# Fitting a nanobody to corrinoid adenosyltransferase

How do you grip a surface that is both oily and charged? Our site, on a bacterial corrinoid adenosyltransferase, sets acidic, basic and hydrophobic side chains close together across helices and loops. Covering a hydrophobic group usually pays, while covering a charge strips away water that something must replace. A binder has to manage both at once.

Here is the target: MTDRSRIYTKLGDDGSTGLLFGGRTSKGSLVIDVVGSIDETVTALGAARAVCTDSATASIILTLQRDLFVAAADIAANPRARDKLTPRISLVTAEMVADLESTIDRLMSAKPLRPVFIVPGANQASALLDEARSTARRAERRLSAMTADQHPAINPQVRAYLNRVSDLVFVLARHAAGDDEEPASHDVVGP

And here is our starting nanobody: ELQLVESGGGLVQAGGSLTVSCAASGRTDSIEEMGWSRQAPGKERELVAVIYRWGTTSYADTVKGRFTISRDNAKNTLYLQMNSLKPEDTAMYYCAASEIGFYGFDYWGQGTQVTVSG

Predicted starting complex, target first:
């Protein structure tokens, strides 16, 4: 039937609930907000993957989705139980960040971006990737709102990872769009 | 909030070099990308160079190989090194920044004039 990795874990609930047992504090609320924004990013990436016809791009998206679950687990972990975290399963590692940077470098080498601002929406896959980028950037902002005094156990690799995700998703969106993107008209208008 | 101030423009002879600078102040920790645009009299504004937050740069074909964009994060200063200048590089050069990223610049400086004679 279920084991502790398939549906949900009572340990995860206890750890999260332990933070939220101080439901009299705002710290649990910030964690919930960040994890929720990561969940939105995973689902937005899923929508993009579902319409993606390029298998290499789809494989990259699936890896991001899985790694974002790792980031969510890392953020939600009870600070007193961090020694139980497993690299690449519940702990974001420097290697995971380096893998994203290597992927960005490879994609940029194969198809360099031009300095052209675009309007998202060239096709369904690129539009959904741009939407996923927006949700990833919201997760970045929410994580940045947490301070070391409020959450001293936040792994700095998670911050680095979320930053790189939005960078990679931007590049994927531009590559998925191909050559037919509409220029942004507002790039010549000041405030 | 976020403010951008260009400096370093001036008159230079064709074939010469010039560096323009852009000091950013205010909410500089929210900047995602920065770039340079230029506008010659009677012409449309042209995006010249962009530096993305992961450090990669992009250049318009008209300046590639001659211009170099760089950023000093400690000083919150953006630079454009312009070499092998031509009369057609004469323009008002604008520093620009985006907080949201990638779809256009949200903030612009007032510009610095570069004039290439010869």
């Amino acid at each position: 039937m279920t084991d502790r990795s398939r549906i949900y874990t009572k340990l995860g609930d206890d750890g999260s609930t332990g933070l939220l047992f101080g439901g009299r504090t705002s710290k649990g609320s910030l964690v919930i907000d960040v994890v929720g924004s990561i969940d939105e990013t995973v689902t937005a990436l899923g929508a993009a993957r579902a319409v993606c016809t390029d298998s290499a791009t789809a494989s990259i998206i699936l890896t991001l989705q899985r790694d974002l679950f790792v980031a969510a687990a890392d953020i939600a972990a009870n600070p007193r139980a961090r020694d139980k975290l497993t690299p690449r399963i519940s702990l974001v590692t420097a290697e995971m960040v380096a893998d994203l940077e290597s992927t960005i470098d490879r994609l940029m080498s194969a198809k360099p971006l031009r300095p052209v601002f675009i309007v998202p929406g060239a096709n369904q896959a690129s539009a959904l990737l741009d939407e996923a980028r927006s949700t990833a950037r919201r997760a970045e902002r929410r994580l940045s709102a947490m301070t070391a005094d409020q959450h001293p156990a936040i792994n700095p690799q998670v911050r680095a990872y979320l930053n790189r995700v939005s960078d990679l998703v931007f590049v994927l969106a531009r590559h998925a769009a191909g050559d037919d993107e509409e220029p942004a008209s507002h790039d010549v208008v000041g405030p | 909030e976020l403010q951008l101030v260009e400096s370093g423009g001036g008159l230079v002879q064709a074939g010469g070099s010039l560096t323009v600078s852009c000091a950013a102040s205010g909410r500089t920790d929210s900047i995602e990308e920065m770039g340079w645009s230029r506008q010659a009299p009677g012409k449309e504004r042209e995006l010249v160079a962009v530096i993305y937050r992961w450090g990669t740069t992009s250049y318009a074909d008209t300046v590639k190989g001659r211009f170099t964009i760089s950023r000093d994060n400690a000083k919150n200063t953006l630079y454009l090194q312009m070499n092998s200048l031509k009369p057609e590089d004469t323009a008002m050069y604008y520093c620009a920044a985006s907080e949201i990223g990638f779809y256009g610049f949200d903030y612009w400086g007032q510009g610095t004039q570069v004039t290439v004679s010869g």

We number each chain sequentially, without an antibody numbering scheme. Every structure and outcome here is a model's prediction, untested at the bench. Each round makes one swap in the best design so far.

## The binder's CDR3 and CDR2 loops

We begin in CDR3 with p.Phe102Ser, which seems inconsequential for predicted binding. An aromatic ring gives way to a small hydroxyl side chain, but the model cannot place either version on the target with confidence. We keep the starting design.

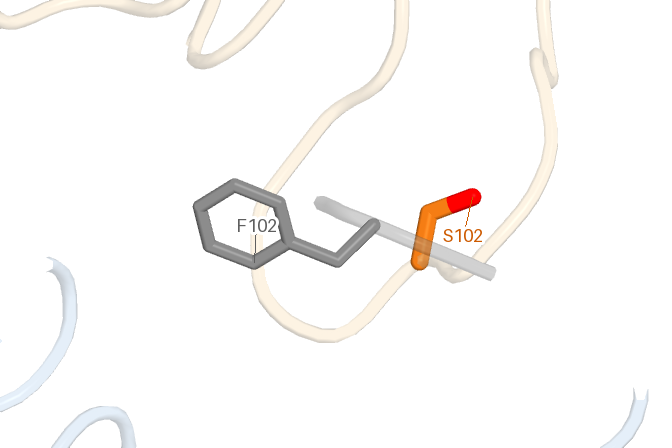
Here is p.Phe102Ser, with the old binder laid onto the new pose, the old side chain gray and the new one orange; target residues are blue in close-ups, though none is near enough to appear here. Dashes in these pictures mark polar contacts in a single prediction; only those that persist from model to model count as bonds in the text.

When p.Tyr103Leu is applied next door, the predicted hold on the target weakens. Leucine is hydrophobic but lacks tyrosine's ring and hydroxyl. Either might matter, though without a reliable pose we cannot name a lost contact. Tyrosine stays.

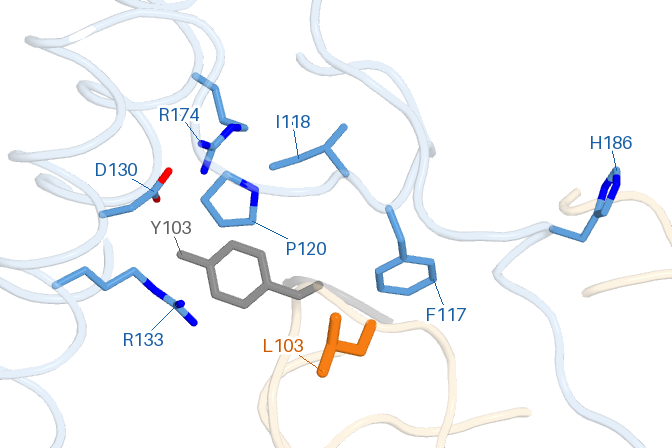
The swap p.Tyr103Leu appears with target residues including Phe117, Ile118 and Pro120.

Over in CDR2, p.Arg53Ser leaves us with a weaker predicted binder. It removes a positive charge and considerable reach, and the uncertain placement cannot tell us which loss counts. We retain arginine.

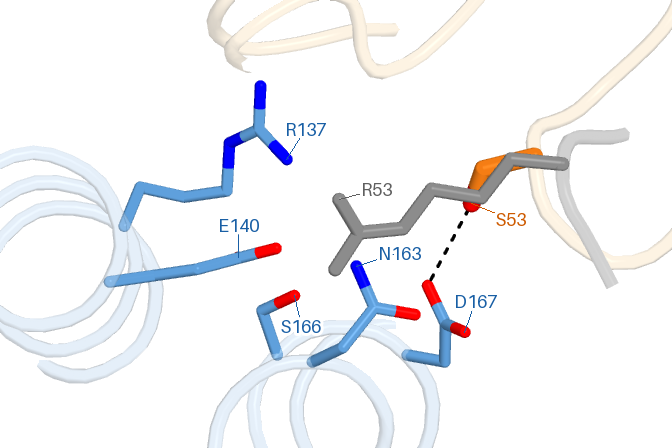
Around p.Arg53Ser we see the target's Arg137, Glu140, Asn163, Ser166 and Asp167.

For p.Phe102Met, the model expects binding to hold. A flexible hydrophobic chain does about as well as the ring, just as serine does. The pose remains unsettled, and we leave the swap behind.

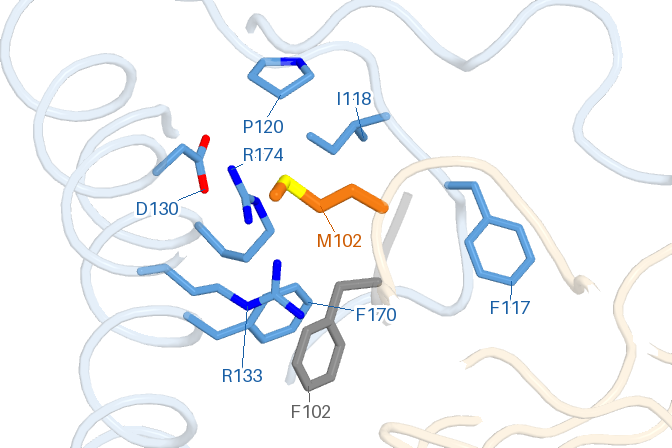
This view shows p.Phe102Met with target residues including Ile118, Pro120 and Phe170.

By the model's reckoning, the p.Tyr103Ala variant binds more weakly than the best design so far. We have no dependable contacts to read, but neither a small nor a large aliphatic group stands in for tyrosine, so we keep it.

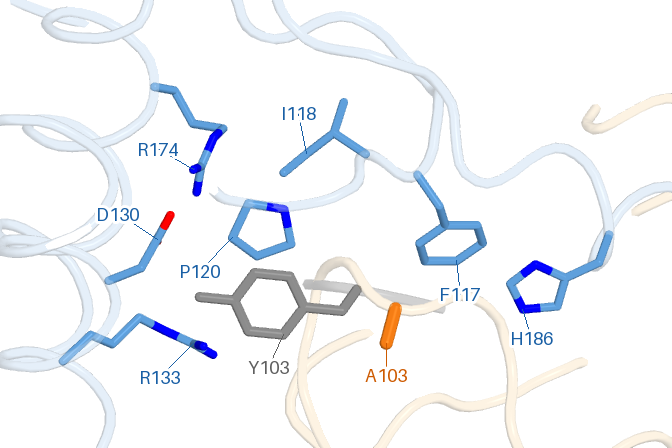
The target's Phe117, Pro120 and His186 are among the residues drawn around p.Tyr103Ala.

Carrying p.Glu99Gln in CDR3, the nanobody is predicted to bind much as before. This removes a negative charge while nearly preserving shape. It brings no convincing pose, and glutamate remains.

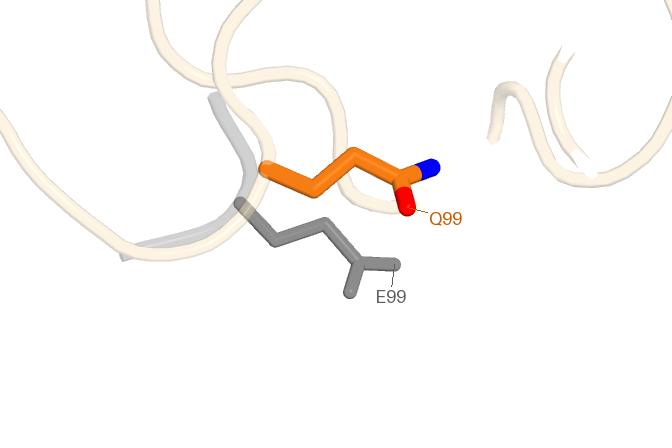
The swap p.Glu99Gln is shown with no target residue close enough to draw.

It seems that p.Tyr103Asp is unfavorable to modelled binding, so we set it aside. A short acid now joins leucine and alanine in falling short. We might infer that this position prefers a large aromatic side chain, although the geometry is still uncertain.

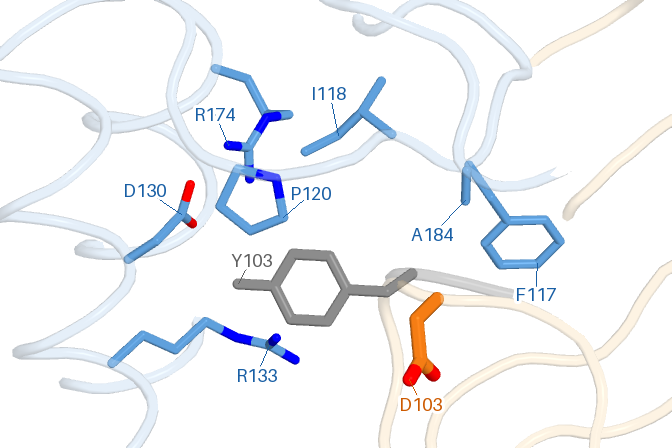
Here p.Tyr103Asp is drawn with target residues including Pro120, Asp130 and Arg133.

When we apply p.Gly104Lys, also in CDR3, the grip on the target is expected to persist unchanged. Adding a long, charged side chain is a big chemical change, and without a trustworthy pose we cannot say why it matters so little. Glycine stays.

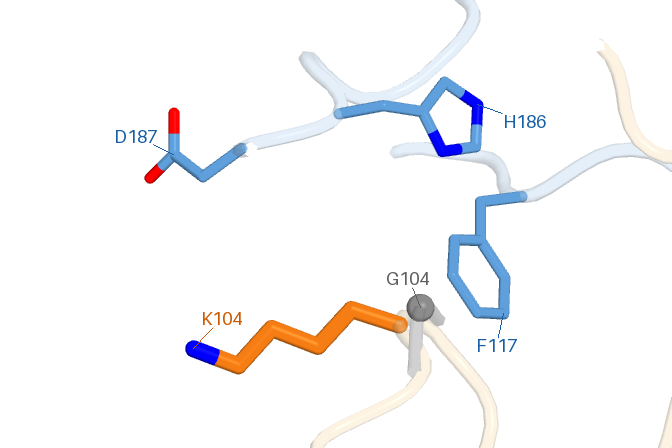
The swap p.Gly104Lys appears beside the target's Phe117, His186 and Asp187.

In CDR2, p.Ser58Val leaves the nanobody an about equally good binder in the prediction. Trading a hydroxyl for a branched hydrophobic group does not settle the placement, so we continue with the starting sequence.

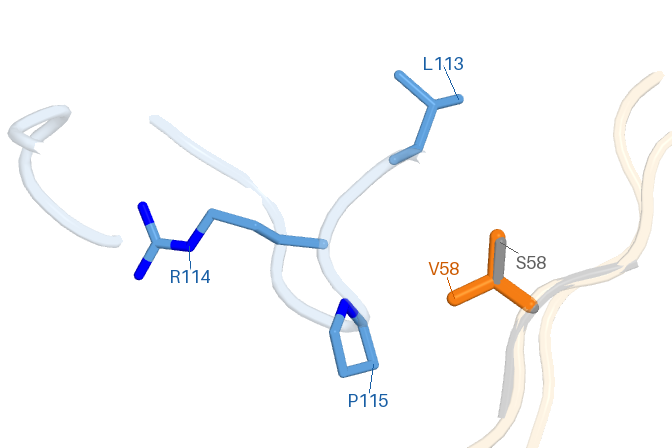
We see p.Ser58Val with the target's Leu113, Arg114 and Pro115.

## CDR1 and the surface opposite

For p.Glu33Leu, the model expects binding to rise. We now have a confident pose, in which the binder's Leu33 rests against Phe117 in a target loop. Glutamate's earlier contacts are unknown, but burying a carboxylate against a hydrophobic ring is generally costly, and leucine plausibly suits that neighbor better. We carry it forward.

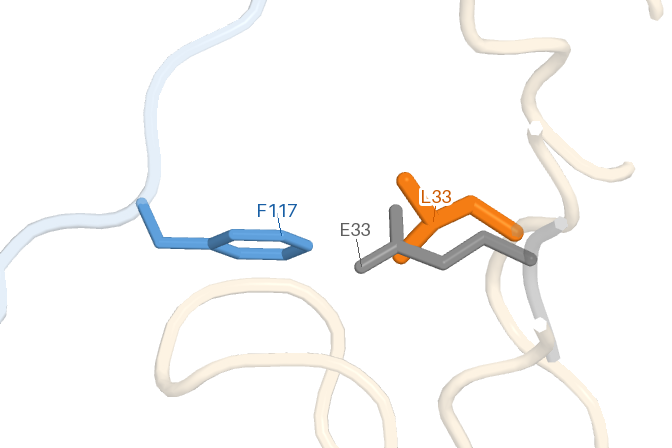
Here p.Glu33Leu is shown with the target's Phe117.

By the model's reckoning, adding p.Glu32Phe gives a stronger binder than the best design so far. The old glutamate forms salt bridges with the target's Arg133 and Arg137, but also sits near the like charge of its Asp167. Phenylalanine instead lies against target residues Arg133, Asp167 and Phe170, while the binder's Val50 gains contact with the target's Pro115. Better packing and relief of repulsion apparently outweigh the salt bridges. We keep this swap too.

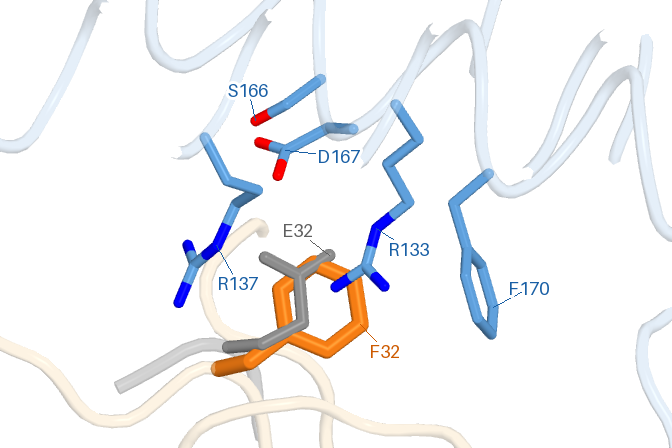
Around p.Glu32Phe are the target's Arg133, Arg137, Ser166, Asp167 and Phe170.

## CDR3 between target loop and helices

Carrying p.Phe102Gly, the nanobody is predicted to bind worse than the best design so far. Phe102 makes a backbone-to-backbone hydrogen bond with the target's Ile118 and nestles against that residue, Pro120, Asp130, Arg133 and Phe170. Glycine loses the bond and only grazes the target's Phe117, Ile118 and Phe170.

Elsewhere, the binder's Phe32 and Val50 lose their packing against the target's Arg133 and Pro115, respectively. Glycine probably leaves space unfilled and the backbone too mobile. We do not keep it.

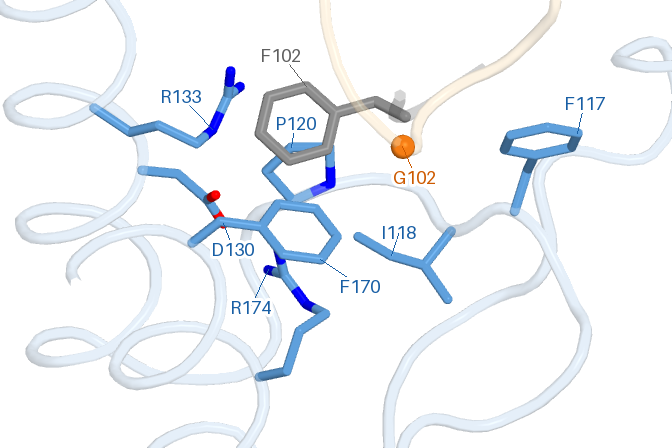
The swap p.Phe102Gly appears with target residues including Phe117, Ile118 and Phe170.

It seems that p.Phe102Val, placed in the best design so far, is favorable to predicted binding, and we adopt it. Valine preserves the backbone bond and the packing against the target's Ile118, Pro120, Arg133 and Phe170, giving up Asp130. The same Phe32 and Val50 contacts disappear as with glycine, as does a hydrogen bond from the binder's Arg53 to the target's Ser166.

Those losses do not explain a gain. Perhaps valine's branching steadies an extended backbone while filling enough space. Serine and methionine make no difference here in the starting design, so this preference may depend on having a settled pose.

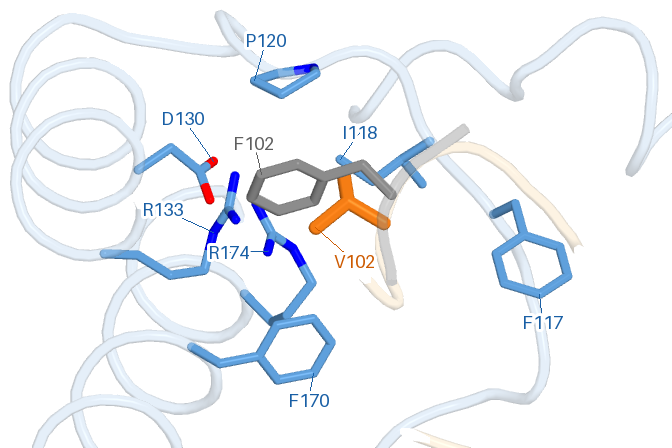
We see p.Phe102Val among target residues including Ile118, Pro120, Arg133 and Phe170.

## The CDR2 side of the interface

When p.Tyr52Asn is applied, predicted binding weakens sharply. The binder's tyrosine lies against the target's Leu113 and Phe170, linking a loop to a helix. With asparagine, the model can no longer position the nanobody reliably. A short polar amide presumably cannot span those hydrophobic side chains, so tyrosine stays.

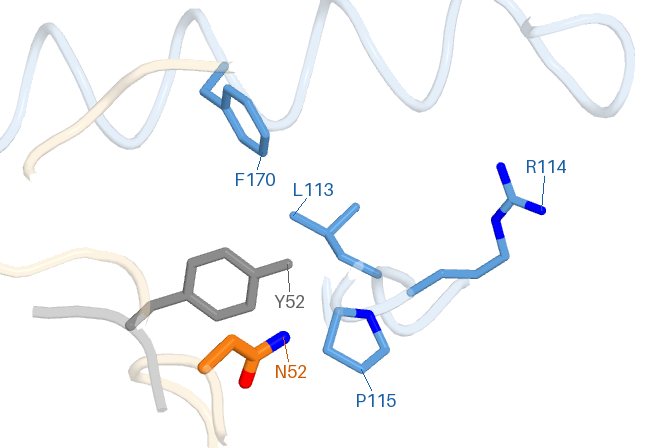
Here p.Tyr52Asn is drawn with the target's Leu113, Arg114, Pro115 and Phe170.

The swap p.Thr56Ser leaves us with a stronger predicted binder, and we keep it. Both side chains touch the target's Met108, so the contact changes lie elsewhere. The binder's Val50 regains the target's Pro115, and its framework Trp108 gains a hydrogen bond to the backbone of the target's Val189. Removing a methyl group may let the nanobody seat itself a little differently.

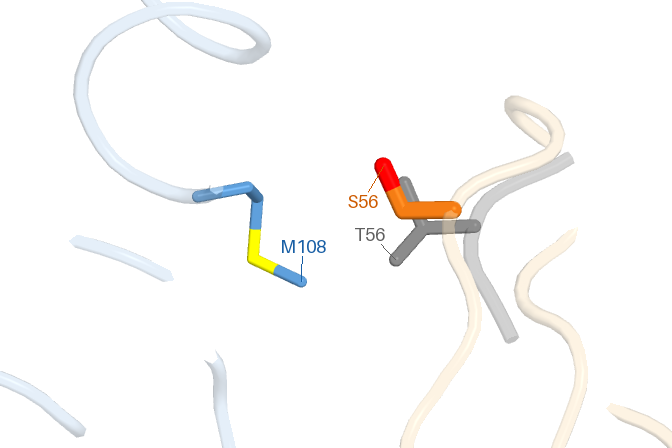
The swap p.Thr56Ser appears beside the target's Met108.

## The interface as a whole

Our best design combines p.Glu32Phe, p.Glu33Leu, p.Thr56Ser and p.Phe102Val. It has a confidently modelled interface and is predicted to bind far better than the start.

Here is its sequence: ELQLVESGGGLVQAGGSLTVSCAASGRTDSIFLMGWSRQAPGKERELVAVIYRWGSTSYADTVKGRFTISRDNAKNTLYLQMNSLKPEDTAMYYCAASEIGVYGFDYWGQGTQVTVSG

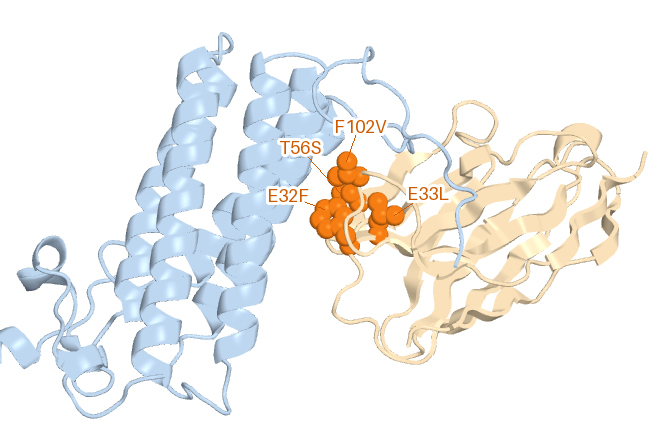
The whole complex shows the target in pale blue and the binder in pale orange, with side chains that differ from the start as orange spheres.

So what does this target want? In CDR1, the predictions favor hydrophobic side chains over acids: leucine at 33 against the target's Phe117, and phenylalanine at 32 against its Arg137, Asp167 and Phe170. In CDR3, they favor compact, branched valine at 102, with its backbone bonded to the target's Ile118, and tyrosine at 103, which finally rests on the target's Pro120.

In CDR2, they favor aromatic tyrosine at 52, small serine at 56 and arginine at 53. In the final model, that arginine forms salt bridges with the target's Glu140 and Asp167, despite positive charges nearby. The binder's Trp54 and several framework residues extend the interface, though no swap tests them.

The predictions steer us away from glycine at 102, from trading either tyrosine for a nonaromatic residue, and from shortening Arg53 to serine. Above all, they favor covering the target's Phe117 and Phe170 with well-fitted hydrophobic side chains, even when that costs a salt bridge.